Single-residue changes to a minibinder for an EthD family reductase

The target was an EthD family reductase from a Gammaproteobacteria bacterium.

Target sequence: MLKVLVLVHRRPGLTHEEFTRGYRDEVGPAVAQNVPGVIRYAQNHHPQQRDGSDAPWDGVGELWLADLAAWQRVQEFAASPAGQAVVDLEAKYIDRSRMTILVCDEVVMKDDGAEMPRPPQPLPADSGGAGGTASGA

Starting binder sequence: SIRERIKLALAFLGDMYAKASKAFDEYFDEYGEDPELYEFTFTYDGEEYTVVVEVDPNSVIVTLSR

A model of the two together, with the target as the first chain:
């Protein structure tokens, strides 16, 4: 199984809140609904950034791809009109001149979350709080 | 193969994949397989991008910058 991490930065001129909302509410669903071959998709949001500061990342997408056939479908999608539509949506929020992509071999060391079939509850309405590891796995 | 692993990673560049993949293939054909590092450029929509690929047996890291 392939694990892919995509480190992204917010498009210049966006506030942290504008990026977070667009990435979560527009980009996230579009990727989840349209990119083929992905069996699990999750986003990791930077807990808080001051506007105007440059962080090492603003978001990290996590994708799980089962096999080579899934990989080939992603490549075909990337070349398609539907793929361009997702890219156009990403470009509203993500700085496409700066991305880091890590393709990894995932080694799971502990998996107690198998008894929790849904994601953890959202953090309290304290925007200054740091989220811990939020993996539902 | 190392070529296939790198192309998997480049696919996540979305609409830039075709140009990036071609530039990578030309680099790979000219310089051959490197077990650790690739650096090449491509042009997309009038802009030149730099790609650095770092490779080891268990991971591929693609850094795109302009």
């Amino acid at each position: 199984m392939l694990k892919v991490l995509v480190l992204v930065h917010r498009r210049p001129g966006l506030t942290h809140e504008e990026f977070t909302r667009g990435y979560r509410d527009e980009v996230g669903p579009a990727v989840a609904q349209n990119v083929p071959g992905v069996i699990r998709y999750a986003q990791n949001h930077h807990p808080q950034q001051r506007d105007g500061s440059d962080a090492p990342w603003d978001g990290v997408g996590e994708l799980w791809l089962a096999d080579l056939a899934a990989w080939q479908r992603v490549q075909e999608f990337a070349a398609s009109p539907a793929g361009q539509a997702v890219v156009d949506l990403e470009a509203k929020y993500i700085d496409r001149s700066r991305m880091t992509i890590l393709v990894c071999d995932e080694v799971v060391m502990k998996d107690d979350g198998a008894e929790m079939p849904r994601p953890p509850q959202p953090l309290p309405a304290d925007s200054g709080g740091a989220g811990g590891t939020a993996s539902g796995a | 193969s190392i070529r296939e692993r790198i192309k998997l990673a480049l696919a996540f560049l979305g609409d830039m994949y075709a140009k990036a993949s071609k530039a990578f293939d030309e680099y790979f054909d000219e310089y051959g397989e490197d077990p650790e590092l690739y650096e090449f450029t491509f042009t997309y929509d009038g802009e030149e991008y730099t790609v650095v690929v770092e490779v080891d047996p268990n991971s591929v890291i693609v850094t795109l910058s302009r």

Binding was never measured, and every structure and outcome below is a computed prediction.

Round 1. Once p.Ile61Leu was introduced, the design became a tighter binder in the prediction. Position 61 lay in the binder's third strand, which paired with a target strand through backbone hydrogen bonds. Both side chains packed against target Leu102, but the variant also brought binder Leu13 and Leu64 against target Met99. Moving the side-chain branch away from the backbone may have let the binder settle more closely. The variant became the working design.

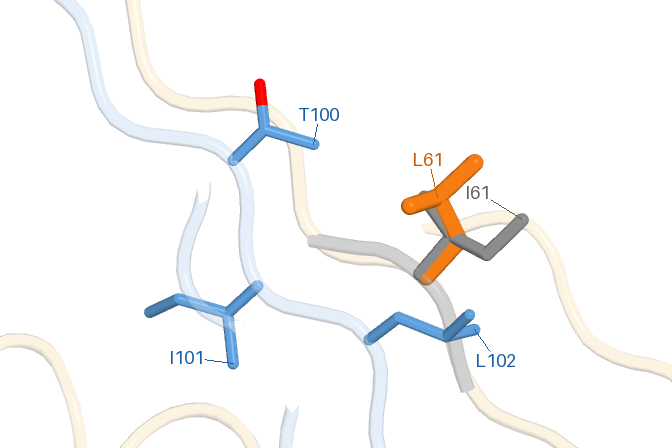
Close-up of p.Ile61Leu with target Thr100, Ile101 and Leu102, showing the old side chain in gray, the new one in orange and target residues in blue. The close-ups each come from a single predicted structure, whose polar contacts are dashed; the text goes by what most predictions agree on, which may be fewer bonds.

Round 2. The predicted binding outcome for p.Ala11Val, compared with the working design, was a wash. Ala11, in the binder's first helix, only grazed target Gln75, whereas valine rested against both Val74 and Gln75. Binder Ala9 lost contact with target Val103. The site appeared to accept a small branched residue without benefiting from it, and alanine stayed.

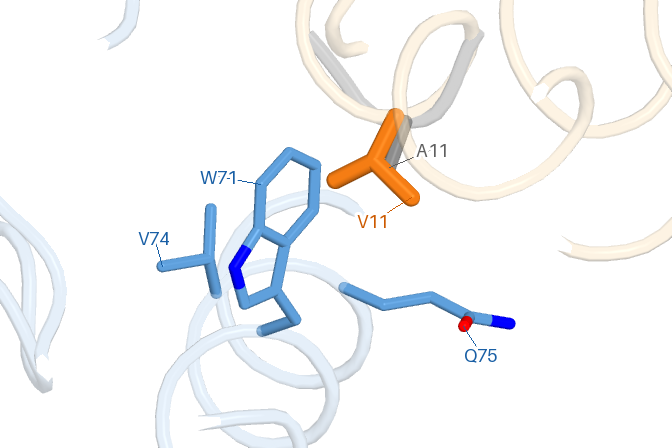
The p.Ala11Val change beside target Trp71, Val74 and Gln75.

Round 3. The model suggested that p.Leu61Trp left affinity far lower than before. Tryptophan kept the contact with target Leu102 and added Thr100, but binder Ala9 and Leu13 parted from target Val103 and Met99, respectively. The bulky ring may have disturbed how the binder sat along the target strand. Leucine was retained.

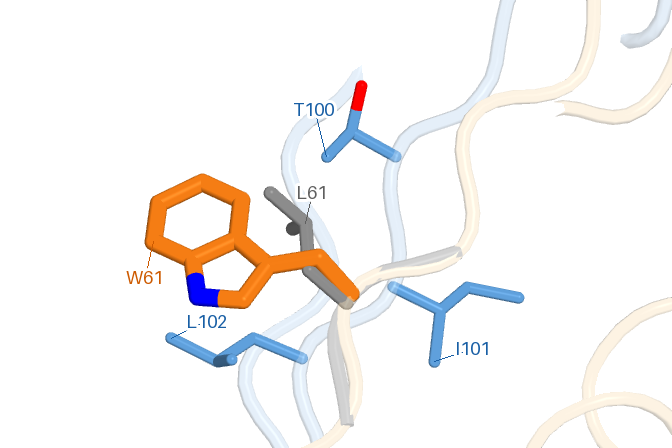
The p.Leu61Trp change with target Thr100, Ile101 and Leu102.

Round 4. The p.Met16Gln change was flagged as a possible affinity loss in the prediction. Met16, in the binder's second helix, lightly brushed target Arg96 and Met99. Glutamine brushed only Arg96, and binder Leu13 also lost its hold on Met99. A polar amide was probably a poorer neighbor than methionine for this nonpolar spot, and the change was dropped.

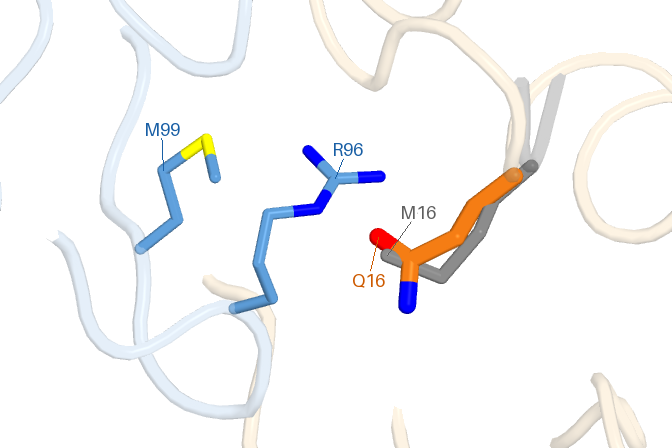
The p.Met16Gln change near target Arg96 and Met99.

Round 5. In the computational screen, p.Ala11Phe was predicted to weaken binding severely. The alanine had made only slight contact with target Gln75, and the variant could not be placed reliably enough to compare contacts. Since valine had been tolerated, the likely explanation was that an aromatic ring was too large for the space beside the target helix. Alanine was kept.

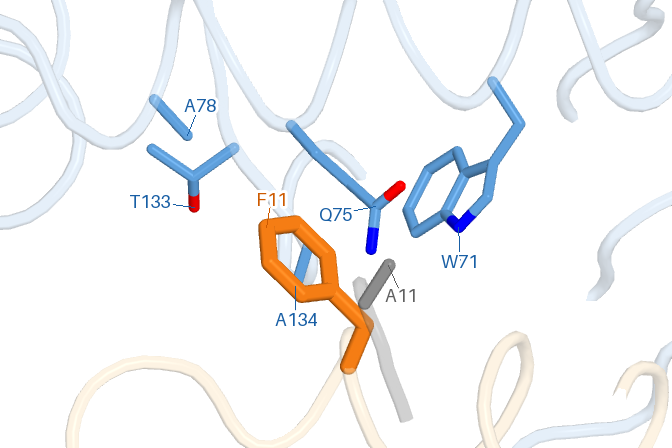
The p.Ala11Phe change with target Trp71, Gln75, Ala78, Thr133 and Ala134.

Round 6. Against the working design, the p.Ser65Leu variant lost on predicted affinity. At this position in the binder's third strand, serine and leucine alike scarcely reached target Ser97, so the larger side chain found no new partner. Binder Ala9 lost contact with target Val103, but the contacts offered no clear cause for the decline. Serine stayed.

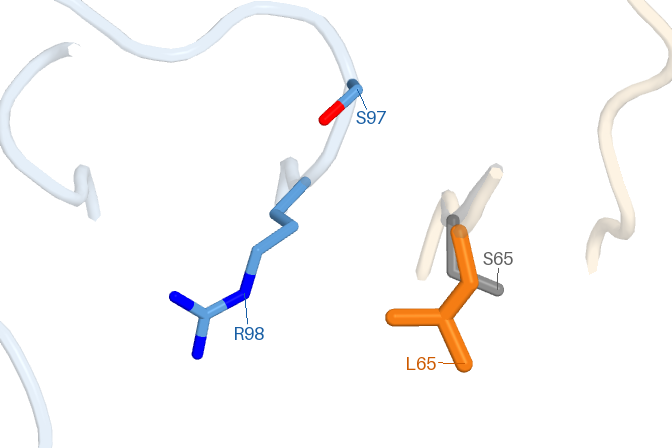
The p.Ser65Leu change near target Ser97 and Arg98.

Round 7. With p.Leu61Met in place, the design became a weaker binder in the prediction. Methionine lay against target Thr100 as well as Leu102, and binder Phe12 gained a backbone hydrogen bond to Ser135 near the target's C-terminus. However, binder Leu13 and Leu64 both left target Met99, and binder Ala9 left Val103. As with tryptophan, a side chain longer than leucine may have shifted the fit. The change was not kept.

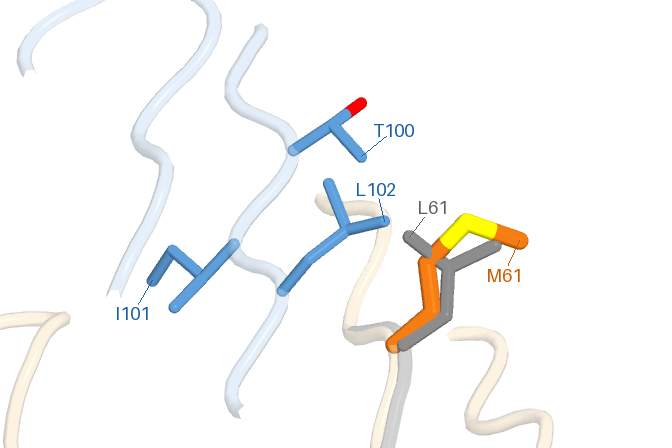
The p.Leu61Met change with target Thr100, Ile101 and Leu102.

Round 8. For p.Leu13Phe, the predicted binding outcome relative to the working design was a gain. In the binder's first helix, phenylalanine preserved the backbone hydrogen bond to target Arg96 and the packing on Ile101, though not the contact with Met99. Earlier in that helix, binder Glu4 gained target Trp71, and binder Arg5 gained Leu68 and Val103. Binder Ala9 and Phe12 gave up target Val103 and Ile101, respectively. The ring added no partner of its own, so it may have helped by reseating the helix. The variant, now p.Leu13Phe+p.Ile61Leu, became the working design.

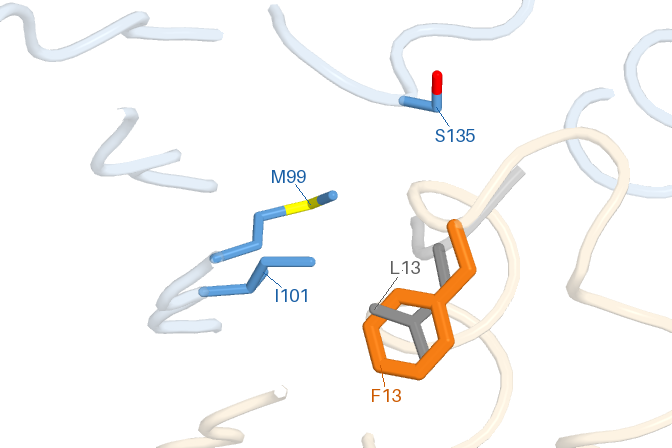
The p.Leu13Phe change with target Met99, Ile101 and Ser135.

Round 9. The model suggested that p.Arg66Asn lowered affinity for the target. The binder's last residue kept its backbone hydrogen bond to target Ser97 but no longer packed against it. Binder Asp15 also lost its hydrogen bond to target Gln84, and binder Leu64 lost contact with Met99. Arginine's long side chain may have steadied this end of the paired strands, and it was retained.

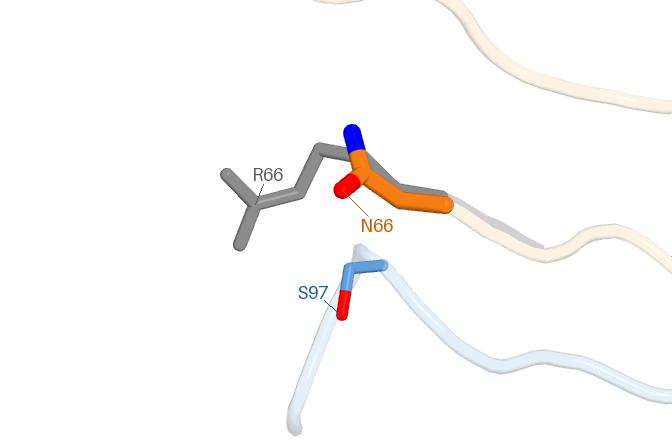
The p.Arg66Asn change beside target Ser97.

Round 10. The prediction flagged p.Ala11Gln as a possible affinity loss. In the working design, binder Ala11 now rested on target Val74 and Gln75, whereas glutamine met Trp71 and Gln75. Binder Phe12 picked up target Val6, Trp71 and Ile101, but binder Glu4 and Lys7 both lost Trp71, and binder Leu8 lost Val4. Together with the valine and phenylalanine results, this suggested that position 11 had room only for a small residue. Alanine remained.

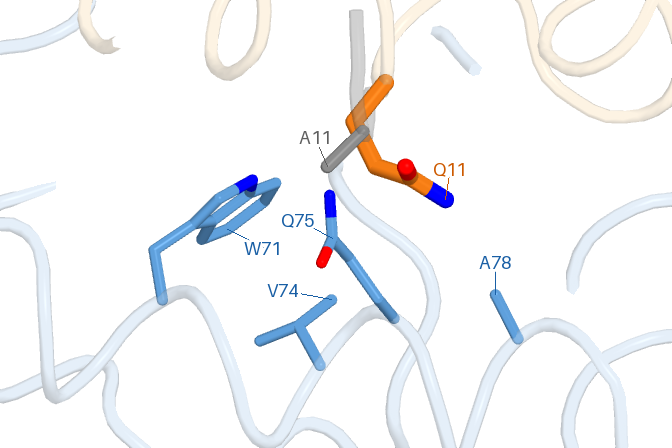
The p.Ala11Gln change with target Trp71, Val74, Gln75 and Ala78.

Round 11. In the screen, p.Ala9Asp was predicted to weaken binding greatly. Ala9, in the binder's first helix, had packed against target Ile101, and no dependable bound arrangement emerged for the variant. Burying a carboxylate against a nonpolar side chain strips away water without supplying a polar partner, which plausibly explained the result. The change was discarded.

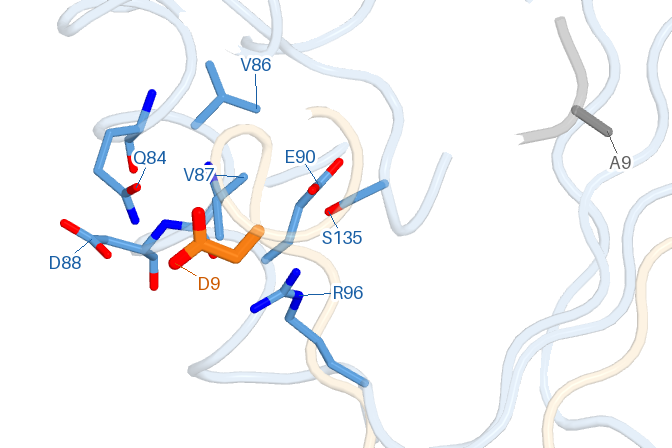
The p.Ala9Asp variant laid onto the working design's pose, with target residues including Gln84, Val87, Asp88, Glu90 and Arg96.

Round 12. The p.Leu64Ala variant lost heavily to the working design on predicted affinity. Leu64, in the binder's third strand, had both packed against target Met99 and formed a backbone hydrogen bond with it. Alanine could in principle make the same bond, yet the variant's position on the target was left uncertain. The leucine side chain therefore seemed important, for covering Met99 or for supporting the binder's own fold, and it was kept.

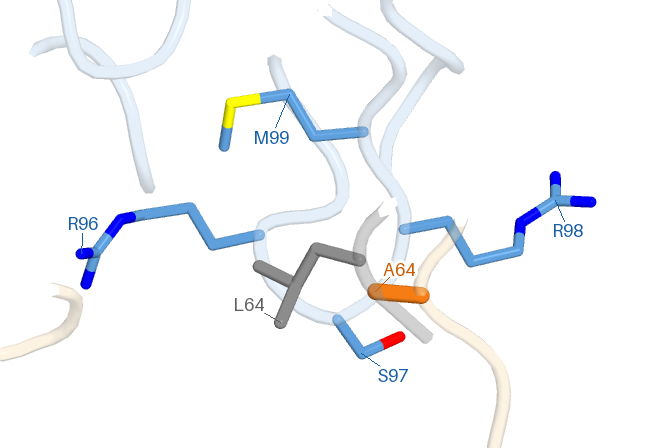
The p.Leu64Ala variant laid onto the working design's pose, with target Arg96, Ser97, Arg98 and Met99.

Round 13. Once p.Leu8Phe was introduced, the design was expected to be a weaker binder. Leu8, in the binder's first helix, occupied a hydrophobic patch of target Leu2, Val4, Leu68 and Trp71. Phenylalanine kept these partners and added target Leu65 and Val103. However, binder Glu4 lost target Trp71, and binder Arg5 lost both Val103 and a salt bridge to Asp105. The ring may have pushed the start of the helix away from the target. Leucine stayed.

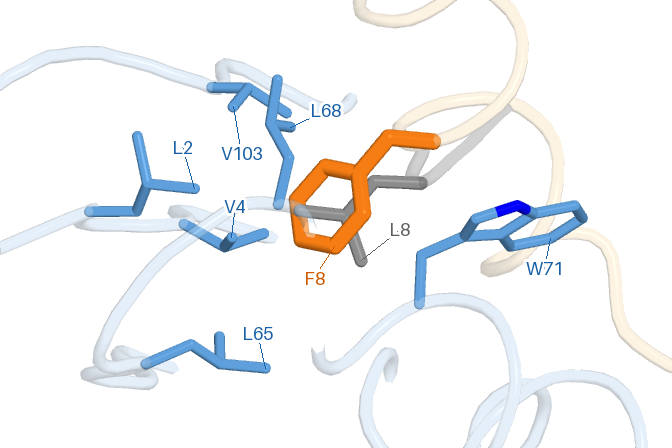
The p.Leu8Phe change among target Leu2, Val4, Leu65, Leu68, Trp71 and Val103.

Round 14. The computed binding outcome for p.Asp15Glu, set against the working design, was a loss. Asp15, in the loop after the binder's first helix, formed a salt bridge with target Arg96 and both packed against and hydrogen-bonded to Gln84. Glutamate kept only the salt bridge. Elsewhere, binder Phe12 gained target Val6 and binder Glu4 lost Trp71. The charge was unchanged, so the extra methylene probably prevented the carboxylate from serving both partners. Aspartate was retained.

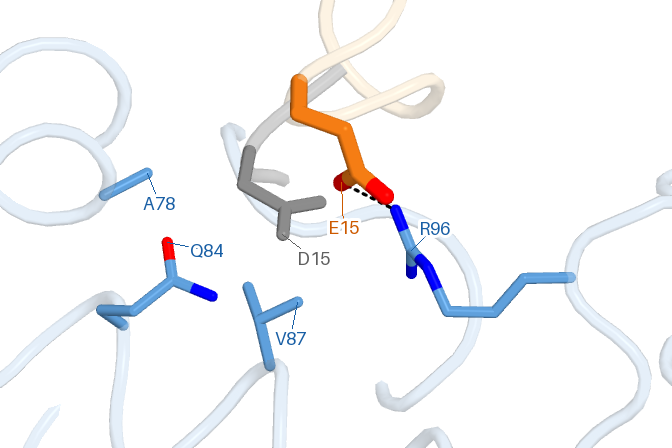
The p.Asp15Glu change with target Ala78, Gln84, Val87 and Arg96.

Round 15. According to the model, p.Phe12Ile left affinity far lower than before. Phe12 reached from the binder's first helix to target Val4, Leu63 and Val74, whereas isoleucine met Val6, Trp71 and Ile101 instead. New hydrogen bonds linked the backbone of binder Leu8 to target Trp71 and binder Tyr17 to Gln75. Binder Glu4, however, lost target Trp71, and binder Arg5 lost Leu68 and Val103. The shorter, branched residue probably could not fill the ring's pocket, and the change was rejected.

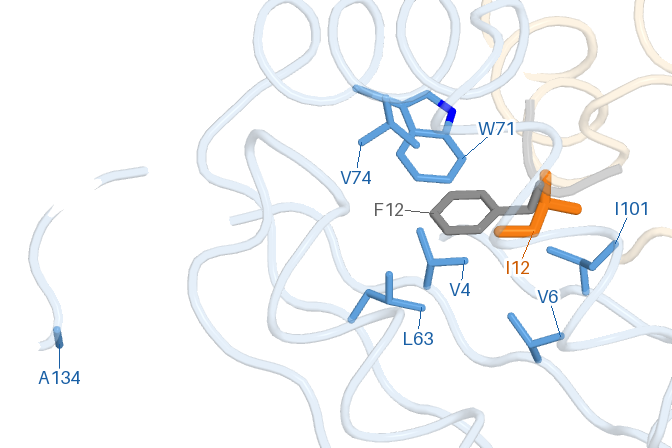
The p.Phe12Ile change among target residues including Val4, Val6, Leu63, Trp71, Val74 and Ile101.

Round 16. A possible loss of predicted affinity was flagged for p.Ser59Arg. Ser59, in the binder's third strand, sat against target Cys104, and arginine extended to Leu102 as well without forming a salt bridge. Binder Leu61 lost contact with target Thr100, and binder Leu8 lost Val4 and Leu68. A long, charged residue may have crowded this largely nonpolar stretch of the target strand. Serine was kept.

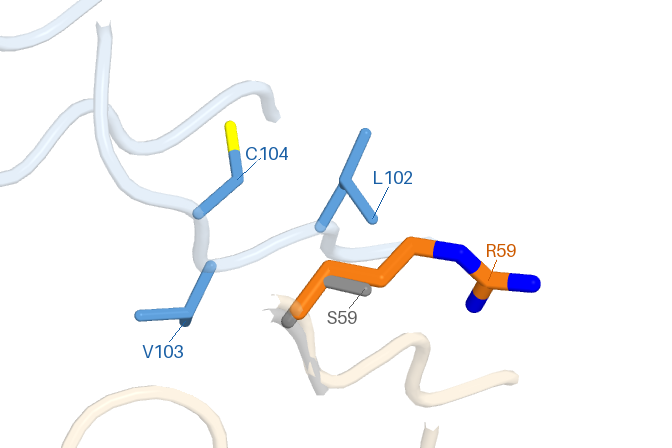
The p.Ser59Arg change with target Leu102, Val103 and Cys104.

Round 17. In the screen, p.Leu61Ala was predicted to leave binding about unchanged. Leucine had packed against target Thr100 and Leu102, while alanine only skimmed Ile101 and Leu102. A new hydrogen bond from binder Thr63 to target Thr100 may have offset the lost packing. Position 61 thus seemed to depend more on avoiding an awkward shape than on burying a large side chain. The working design stood.

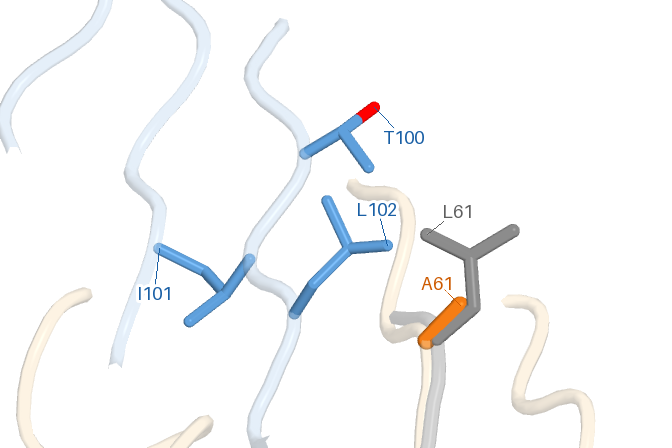
The p.Leu61Ala change with target Thr100, Ile101 and Leu102.

The best design overall was p.Leu13Phe+p.Ile61Leu. It was predicted to bind far better than the starting design, with a confidently modelled interface.

Final binder sequence: SIRERIKLALAFFGDMYAKASKAFDEYFDEYGEDPELYEFTFTYDGEEYTVVVEVDPNSVLVTLSR

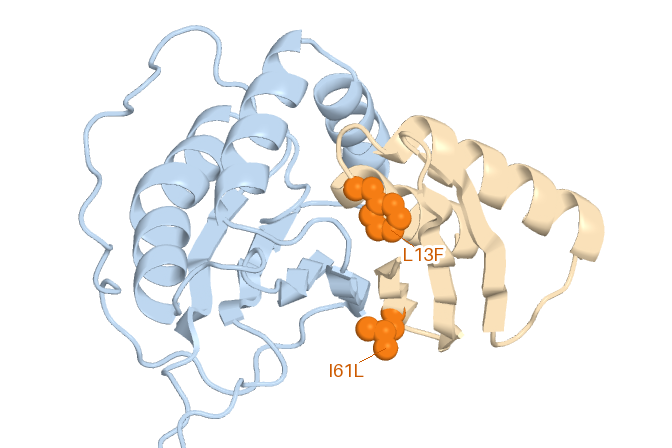
The whole final complex, with the target in pale blue, the binder in pale orange and the side chains from p.Leu13Phe+p.Ile61Leu as orange spheres.

The predictions favored a binder that paired a strand with the target and laid a helix across the adjoining hydrophobic surface. Binder Val60, Val62, Leu64 and Arg66 formed backbone hydrogen bonds with target Val103, Ile101, Met99 and Ser97, respectively. Along this strand, leucine was preferred to alanine at position 64, arginine to asparagine at 66, and serine to the larger residues tried at 59 and 65. Position 61 favored leucine over isoleucine and tolerated alanine, but fared worse with methionine and much worse with tryptophan.

In the binder's first helix, the favored residues were leucine at position 8 for the patch around target Leu2 and Trp71, phenylalanine at 12 for the pocket of Val4, Leu63 and Val74, and phenylalanine at 13 against Ile101. Positions 9 and 11 suited small nonpolar residues. Just beyond the helix, the short carboxylate of binder Asp15 engaged both target Gln84 and Arg96, and methionine was preferred to glutamine at binder position 16. The predictions argued against placing a charge at binder position 9, shrinking Phe12 or Leu64, and adding bulk that loosened the contacts of binder Glu4 and Arg5 with target Trp71, Val103 and Asp105.